# Fitting a nanobody to a helix and loop of a Marinomonas protein

A surface that mixes oily and polar groups poses an awkward problem: a binder must cover the hydrocarbon without stranding groups that would rather be in water. The site here, on the UPF0102 protein MED121_21795 from an unclassified Marinomonas, was such a surface, spanning a helix, a loop and a strand. The structures and effects on binding described here all came from computational prediction, not laboratory tests.

Target sequence: MLKIRTFLRQLTQKKQSFNKGQLAEEAAKVFLLSQKLSMIEQNFICKLGEIDLICLDNGVIVFVEVRYRQDNSRGSAAQSIHLGKQKKVIKAAQYWLLINHKQDTPIRFDAVLFDQVIDNEHLTWLKSAF

Starting nanobody: QVKLEESGGGSVQTGGSLRLTCAASGRTFSLSVMGWFRQAPGKEREFVSGIRLIFDMPGYADSVKGRFTISRDNAKNTVDLQMNSLKPEDTAIYYCAAIDFRFLTFKEERFAYWGQGTQVTVSS

In silico complex, binder last:
Amino acid sequence: MLKIRTFLRQLTQKKQSFNKGQLAEEAAKVFLLSQKLSMIEQNFICKLGEIDLICLDNGVIVFVEVRYRQDNSRGSAAQSIHLGKQKKVIKAAQYWLLINHKQDTPIRFDAVLFDQVIDNEHLTWLKSAF
Amino acid sequence: QVKLEESGGGSVQTGGSLRLTCAASGRTFSLSVMGWFRQAPGKEREFVSGIRLIFDMPGYADSVKGRFTISRDNAKNTVDLQMNSLKPEDTAIYYCAAIDFRFLTFKEERFAYWGQGTQVTVSS
Repeated sequence: MLKIRTFLRQLTQKKQSFNKGQLAEEAAKVFLLSQKLSMIEQNFICKLGEIDLICLDNGVIVFVEVRYRQDNSRGSAAQSIHLGKQKKVIKAAQYWLLINHKQDTPIRFDAVLFDQVIDNEHLTWLKSAF
Repeated sequence: QVKLEESGGGSVQTGGSLRLTCAASGRTFSLSVMGWFRQAPGKEREFVSGIRLIFDMPGYADSVKGRFTISRDNAKNTVDLQMNSLKPEDTAIYYCAAIDFRFLTFKEERFAYWGQGTQVTVSS
């Protein structure tokens, strides 16, 4: 199996400007580190899907989806992740576990949601979001 | 959430063949592993074969390597176990089992979903 995640991450890092998605991912990373999670990898991409952040929380590998909503007129960030996105994230995580030889390591899927403003006051952390 | 149904069991003479099928229904998109365990009378249940559904990566117990082949359909909701060169010691109840997305191992304790089992009998 080939690991192409570093190459693809470098391509995304060359993207210029104030990408709100990039800002949200970095803010989520800083927040999760403050919650005593450690960072394993960022922006993992494969043919099966993408994972924004991969963290370790007390022996559990945590795959984190980061979402940003610019317009918060519909209320809080307590919305569920679309079923189609769930399927892609799960498959990408399974591929990551295989290539990293973590087949029997416990995992979970979290979401970090920002509503309108990218800061800790507008952040919702959903543990085991799916 | 996931239901597993086995089919294809029965009786065969030594050296014969059988094909077991496991059909999964329900929330199957989250399954990571499907596999087969067996339990002979008076013995503990043991792993026979499994397949990691991503990339169709099979695994086998040593006692069945070269004789059994696990595969799945393009539909990805069924898994077959082709059992060739059957021996009397293969006589057992065969159970289909599955793991949700949390693990990719073949360890029995990680399997969350189990079928009711199908009898395989191999006569001398």

Residues are numbered sequentially along each chain, without an antibody numbering scheme. At the start, the nanobody's CDR1 loop touched target Leu83 and Lys87, CDR2 covered target Leu48 and the helix around Tyr95, and CDR3 followed the target loop from Gln103 to Pro106. A script chose the mutations, always in the nanobody, and each variant was compared with the parent sequence, meaning the best design up to then.

## 1. Positions 102, 103 and 110

It would seem from the prediction that Arg102 to Lys, Phe103 to Lys and Arg110 to Tyr left affinity far lower. In CDR3, Arg102 had grazed target Thr105 and Ile107, Phe103 had rested against target Asp104, Thr105 and Pro106, and Arg110 had formed a salt bridge with target Asp104. The variant could not be placed reliably. Losing both a ring and a charge pair may explain that.

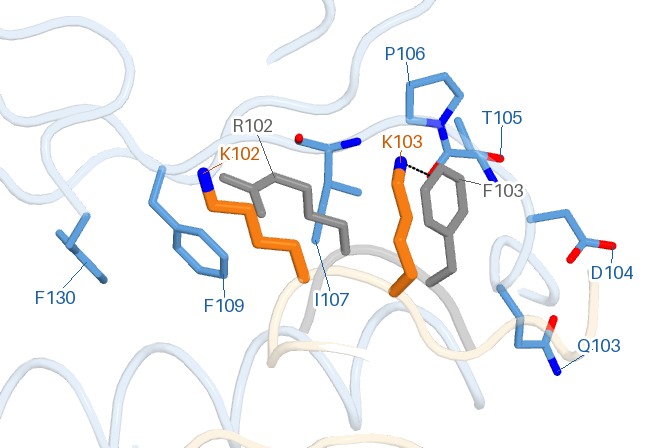
Phe103 to Lys and Arg102 to Lys beside target Asp104 to Ile107, with old side chains gray, new ones orange and target residues blue. Dashes in these pictures mark polar contacts in a single prediction; the text goes by what most predictions agree on, which may be fewer bonds.

## 2. Position 27

The Arg27 to Thr variant was assessed next, and its predicted binding was on par with the parent's. This CDR1 arginine had only brushed target Gln86, and threonine made no lasting contact. Nanobody Ile54 also lost touch with target Leu48. Neither contact appeared important, and the parent stayed.

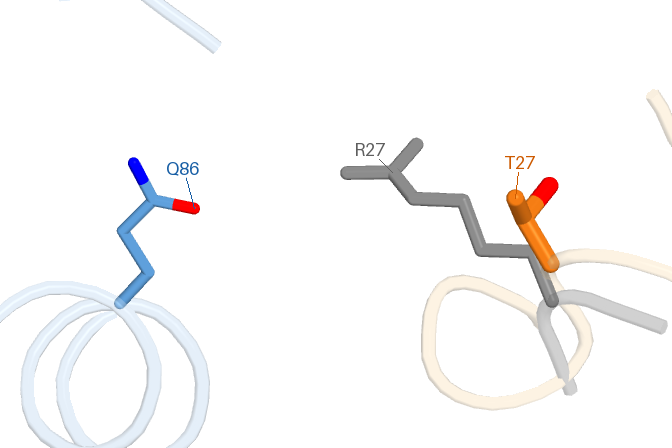
Arg27 to Thr near target Gln86.

## 3. Position 32

Grafting Ser32 to Thr onto the parent sequence loosened its predicted grip. This CDR1 serine had lightly touched target Gln94, and with threonine the binding position became uncertain. There may be little room for an extra methyl group, though so faint a contact explains little.

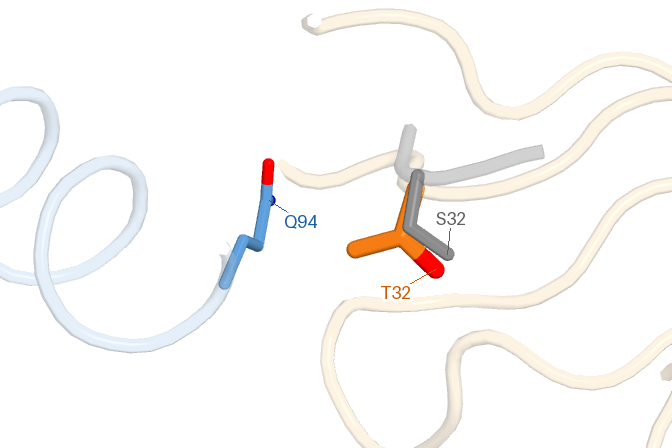
Ser32 to Thr near target Gln94.

## 4. Position 100

For Asp100 to Gly, the computed verdict was detrimental. The aspartate had no persistent target contact, yet the variant lacked a dependable binding position. Contacts cannot explain this; glycine may have made CDR3 too flexible.

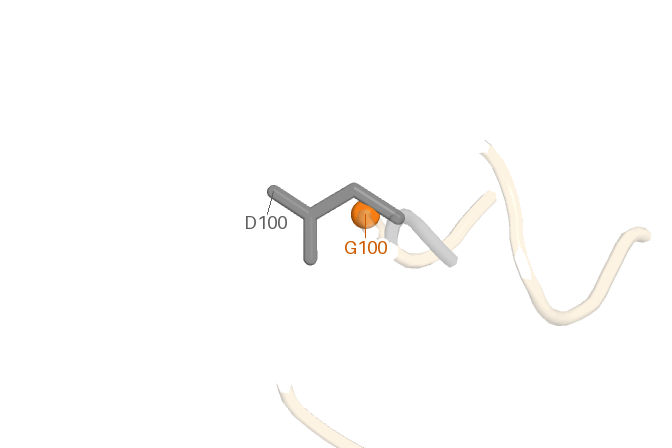
Asp100 to Gly, with no target residue close enough to draw.

## 5. Positions 32, 52 and 104

Ser32 to Val, Arg52 to Ser and Leu104 to Thr were expected to weaken binding. Ser32 and Arg52 had only skimmed target Gln94 and Leu98, respectively. Leu104, in CDR3, had nestled against target Gln94, Leu98 and Gln103, sharing a backbone hydrogen bond with the last. No trustworthy complex emerged. Shorter, polar threonine may have covered that patch poorly, but it was not tested alone.

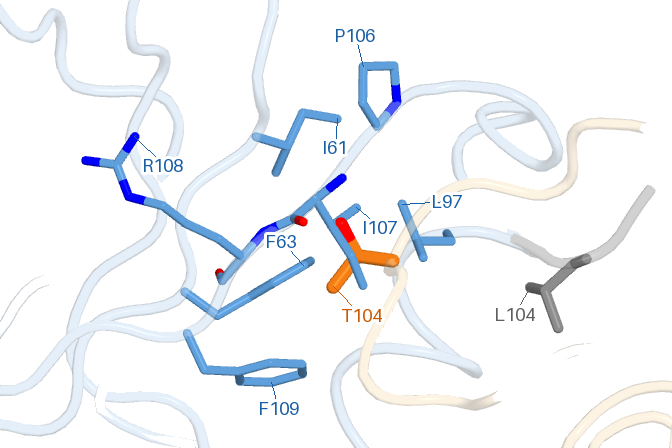
Leu104 to Thr, superimposed on the parent complex, near target Leu97, Pro106 and Ile107.

## 6. Positions 55 and 57

Phe55 to Leu and Met57 to Leu appeared to leave predicted affinity higher. In CDR2, Phe55 had leaned on target Leu48 and Tyr95, whereas Leu55 met target Gln94 and Leu98. Leu57 touched target Leu98 more lightly than methionine had.

Elsewhere, nanobody Arg52 settled against target Leu98, Arg102 gained a backbone hydrogen bond to target Ile107, and nanobody Thr105 reached target Gln103. Nanobody Phe29 and Ile54 gave up target Leu83, Lys87 and Leu48. The pair probably let the binder sit differently along the helix, and this variant became the parent sequence.

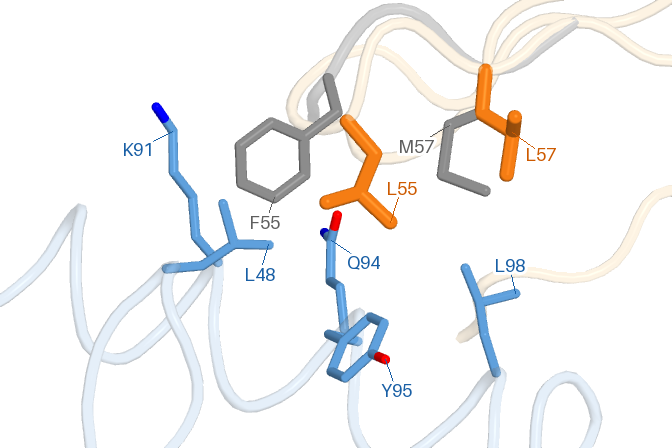
Phe55 to Leu and Met57 to Leu, with the designs superimposed, near target Gln94, Tyr95 and Leu98.

## 7. Positions 32, 102 and 103

With Ser32 to Asn, Arg102 to Leu and Phe103 to Asn, modelled binding was far weaker than the parent's. No reliable placement replaced Ser32's light touch on target Gln94, Arg102's backbone bond or Phe103's cover of the target loop. Asparagine offers little of a ring's broad nonpolar face, which could be part of the reason.

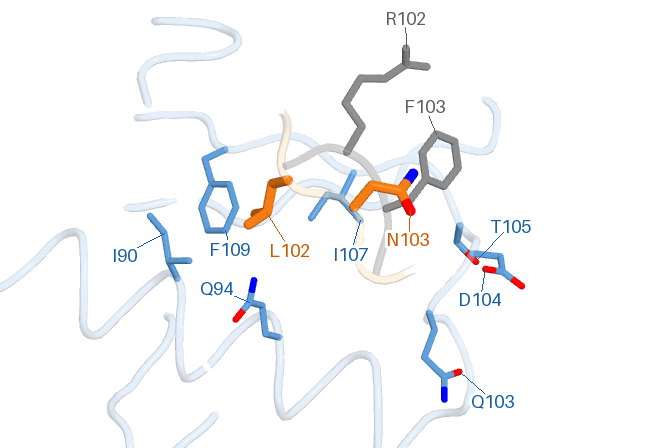
Phe103 to Asn and Arg102 to Leu near target Asp104, Thr105 and Ile107.

## 8. Positions 54, 55 and 101

Adding Ile54 to Val, Leu55 to Val and Phe101 to Tyr left the predicted grip about the same. The shorter valines shifted toward target Tyr95, giving up target Lys91 and Leu98. Phe101 had just reached target Ile107, while Tyr101 pressed against target Ile90, Ile107 and Phe109. Nanobody Phe29 regained its old contacts, but Arg102 lost its backbone bond. Gains and losses seemingly cancelled, and the parent stayed.

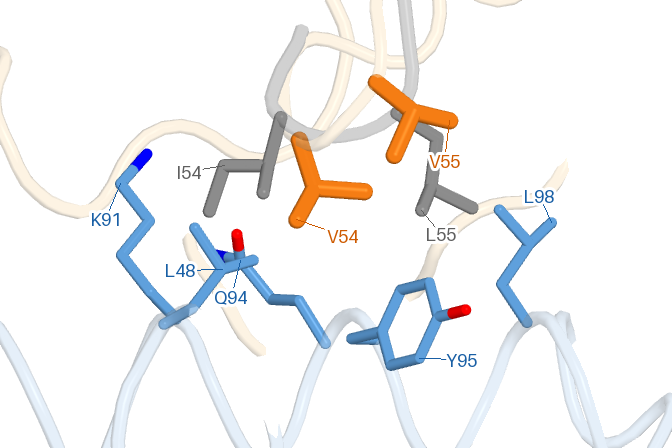
Ile54 to Val and Leu55 to Val, with the designs superimposed, near target Lys91, Gln94, Tyr95 and Leu98.

## 9. Position 101

The computed verdict on Phe101 to Met was beneficial. Where the CDR3 ring had grazed only target Ile107, methionine lightly touched target Ile90, Gln94, Ile107 and Phe109. Its flexible, unbranched chain may have followed this mostly oily surface better. This variant became the parent sequence.

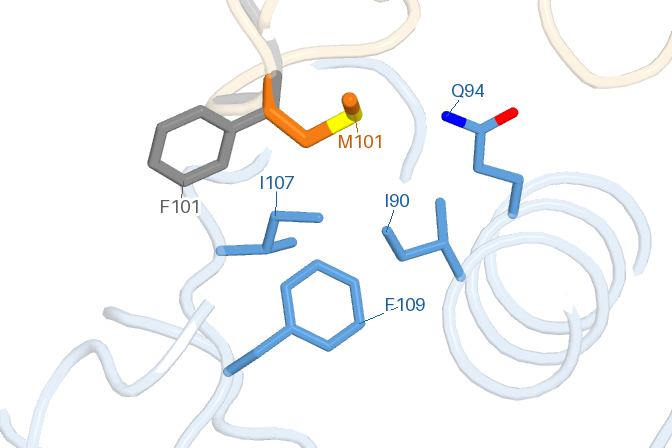
Phe101 to Met among target Ile90, Gln94, Ile107 and Phe109.

## 10. Position 104

The expectation for Leu104 to Gly was much weaker binding. Leucine had sat among target Gln94, Leu97, Leu98 and Gln103, its backbone bonded to Gln103. With glycine, no convincing complex formed. This lone mutation suggested that leucine anchored CDR3, by burying hydrocarbon and perhaps by steadying the backbone.

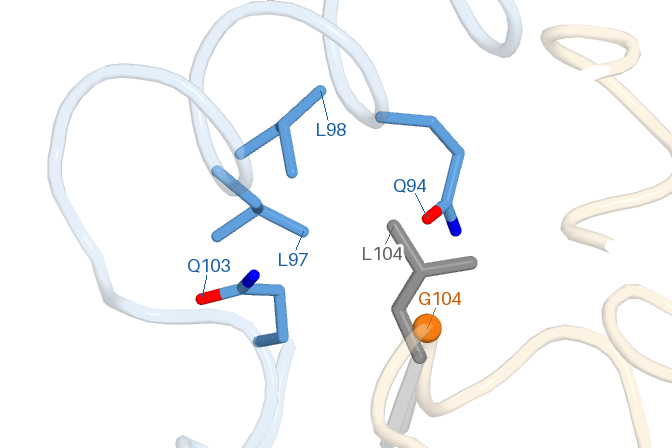
Leu104 to Gly near target Gln94, Leu97, Leu98 and Gln103.

## 11. Positions 102 and 110

It seemed that Arg102 to Tyr and Arg110 to Gly left modelled affinity far lower. The arginines had supplied the backbone bond to target Ile107 and a salt bridge to target Asp104, and the variant had no dependable placement. Glycine cannot pair with an acid, though either mutation could have been responsible.

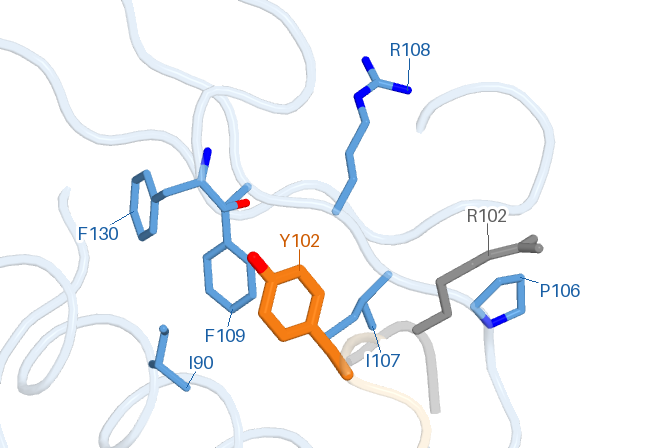
Arg102 to Tyr, superimposed on the parent complex, near target Pro106 to Phe109.

## 12. Positions 32, 54 and 101

For the variant carrying Ser32 to Asp, Ile54 to Leu and Met101 to Ile, predicted binding was much weaker. Asp32 still skimmed target Gln94, and Ile101 pressed more firmly on methionine's partners. Leu54 traded target Ile90 and Lys91 for Tyr95. Nanobody Leu55 lost target Lys91, and nanobody Thr105 lost its backbone bond to target Gln103. Closer packing at one spot may have unsettled the rest.

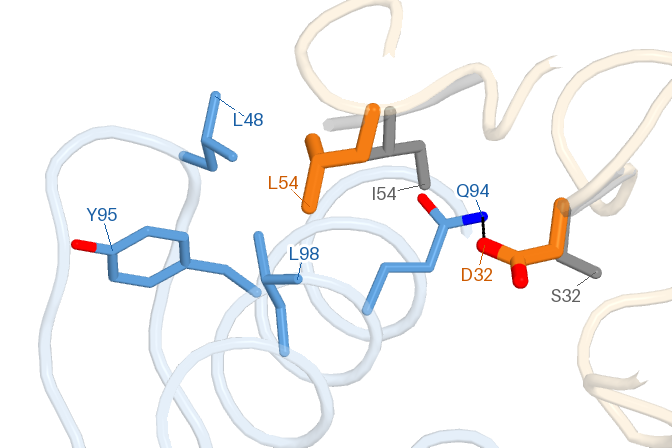
Ile54 to Leu and Ser32 to Asp, with the designs superimposed, near target Gln94 and Tyr95.

## 13. Positions 55 and 104

Introducing Leu55 to Arg and Leu104 to Met greatly loosened the predicted grip. Arg55 kept target Leu98 but lost target Lys91 and Gln94, possibly repelled by the lysine. Met104 kept the backbone bond but no longer covered target Leu98, which nanobody Arg52 also left. Nanobody Phe29 gained target Leu83, Lys87 and Ile90, apparently without compensating.

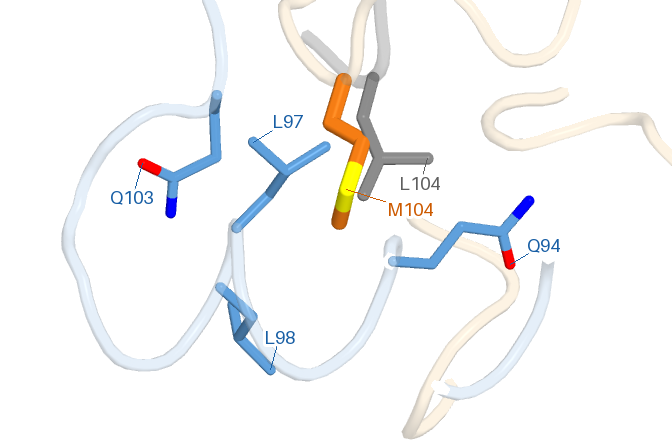
Leu104 to Met near target Gln94, Leu97, Leu98 and Gln103.

## 14. Positions 102 and 103

Arg102 to Val with Phe103 to Tyr was computed to be strongly detrimental. The parent had held target Asp104 to Ile107 through these positions, but the variant could not be positioned with confidence. Tyrosine preserved the ring, so a ring alone was evidently insufficient.

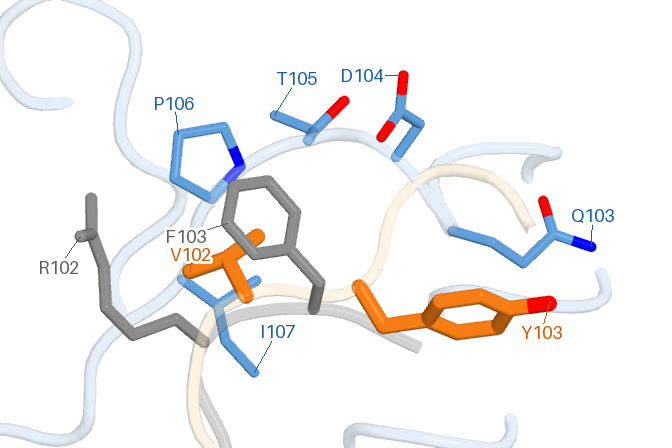
Phe103 to Tyr and Arg102 to Val, superimposed on the parent complex, beside target Gln103 to Ile107.

## 15. Positions 102 and 103 again

Arg102 to Trp and Phe103 to Tyr were expected to weaken binding sharply. Again the hold on target Asp104 to Ile107 gave way to an uncertain placement. Neither a small nor a bulky hydrophobic residue at 102 worked beside tyrosine, but whether the missing arginine or the added hydroxyl mattered remained open.

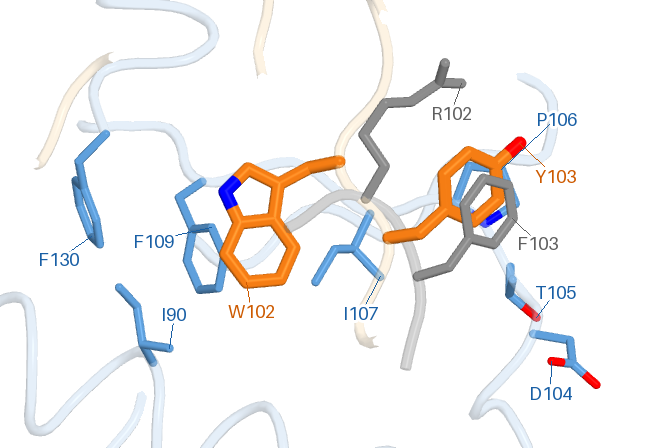
Arg102 to Trp and Phe103 to Tyr near target Asp104 to Ile107 and Phe109.

## 16. Positions 32, 52 and 54

Ser32 to Asn, Arg52 to Phe and Ile54 to Ala appeared to leave predicted affinity lower. Asn32 and the backbone of Leu55 gained hydrogen bonds to target Gln94, and Phe52 kept arginine's contact with target Leu98. However, Ala54 retained only target Lys91, losing Ile90 and Gln94, and CDR3 lost packing and a backbone bond at target Gln103. The new bonds probably did not repay those losses.

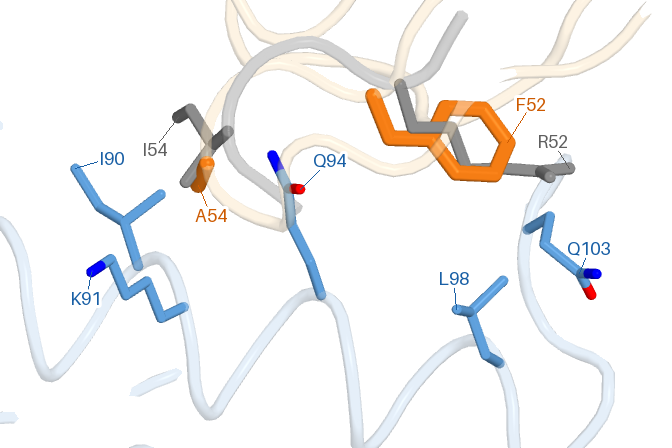
Ile54 to Ala and Arg52 to Phe near target Ile90, Lys91, Gln94 and Leu98.

## 17. Positions 54, 102 and 104

With Ile54 to Thr, Arg102 to His and Leu104 to Arg, computed binding was far weaker than the parent's. Ile54 and Leu104 had gripped the target helix, and Arg102 had bonded to the strand. No credible complex remained. Putting polar and charged groups against the helix's hydrocarbon was a plausible cause.

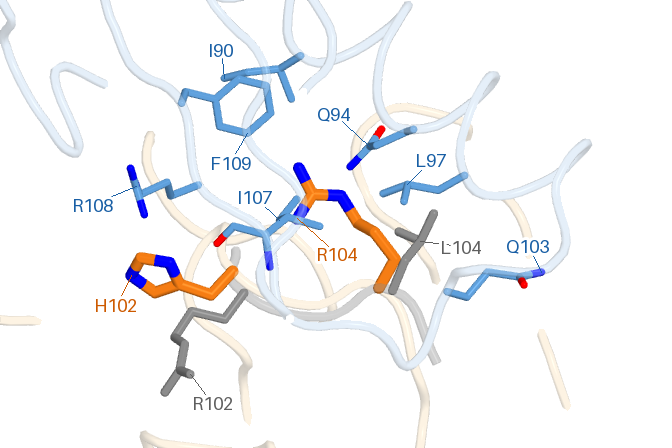
Leu104 to Arg and Arg102 to His near target Gln94, Leu97, Gln103 and Ile107.

## 18. Positions 29, 99 and 105

Grafting Phe29 to Ser, Ile99 to Val and Thr105 to Ser onto the parent sequence improved its predicted grip. Positions 29 and 99 had no lasting target contact before or after. Ser105 kept the backbone bond to target Gln103, packed less against that residue and added a hydrogen bond to target Asp104, while nanobody Leu55 lost target Lys91. The new bond may have helped, though no variant isolated it. All three mutations were kept.

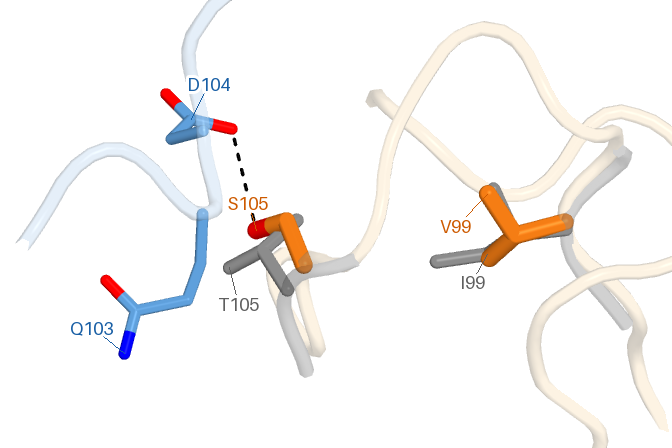
Thr105 to Ser and Ile99 to Val, with target Gln103 and Asp104.

## What the target wanted

Variant 18 was the best design, with a confidently modelled interface and predicted binding far better than the start's. It carried Phe29 to Ser, Phe55 to Leu, Met57 to Leu, Ile99 to Val, Phe101 to Met and Thr105 to Ser.

Final nanobody: QVKLEESGGGSVQTGGSLRLTCAASGRTSSLSVMGWFRQAPGKEREFVSGIRLILDLPGYADSVKGRFTISRDNAKNTVDLQMNSLKPEDTAIYYCAAVDMRFLSFKEERFAYWGQGTQVTVSS

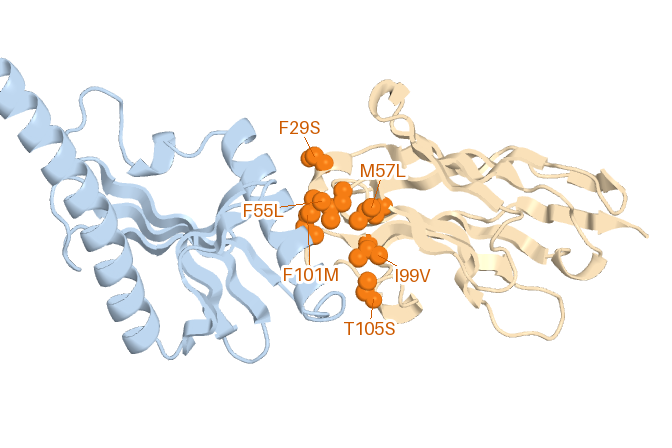
The final complex, with the target pale blue, the nanobody pale orange and side chains differing from the start as orange spheres.

On the target helix, the predictions favored medium-sized aliphatic side chains: nanobody Leu104 against target Gln94, Leu97 and Leu98, Ile54 and Leu55 spanning target Lys91 to Leu98, and flexible Met101 beside target Ile90. Nanobody Arg52 added cover for target Leu98.

Along the target loop and strand, they favored nanobody Phe103 over target Pro106 and its neighbors, with backbone bonds from Arg102 to target Ile107 and from Leu104 and Ser105 to target Gln103. Target Asp104 was met by a hydrogen bond from nanobody Ser105 and salt bridges from Lys107 and Arg110.

The predictions argued against glycine at nanobody positions 100 and 104, and against enlarging Ser32. They also disfavored every variant that replaced Arg102, Phe103 or Arg110, or put a charge at 55 or 104, although those mutations were only ever tried in combination.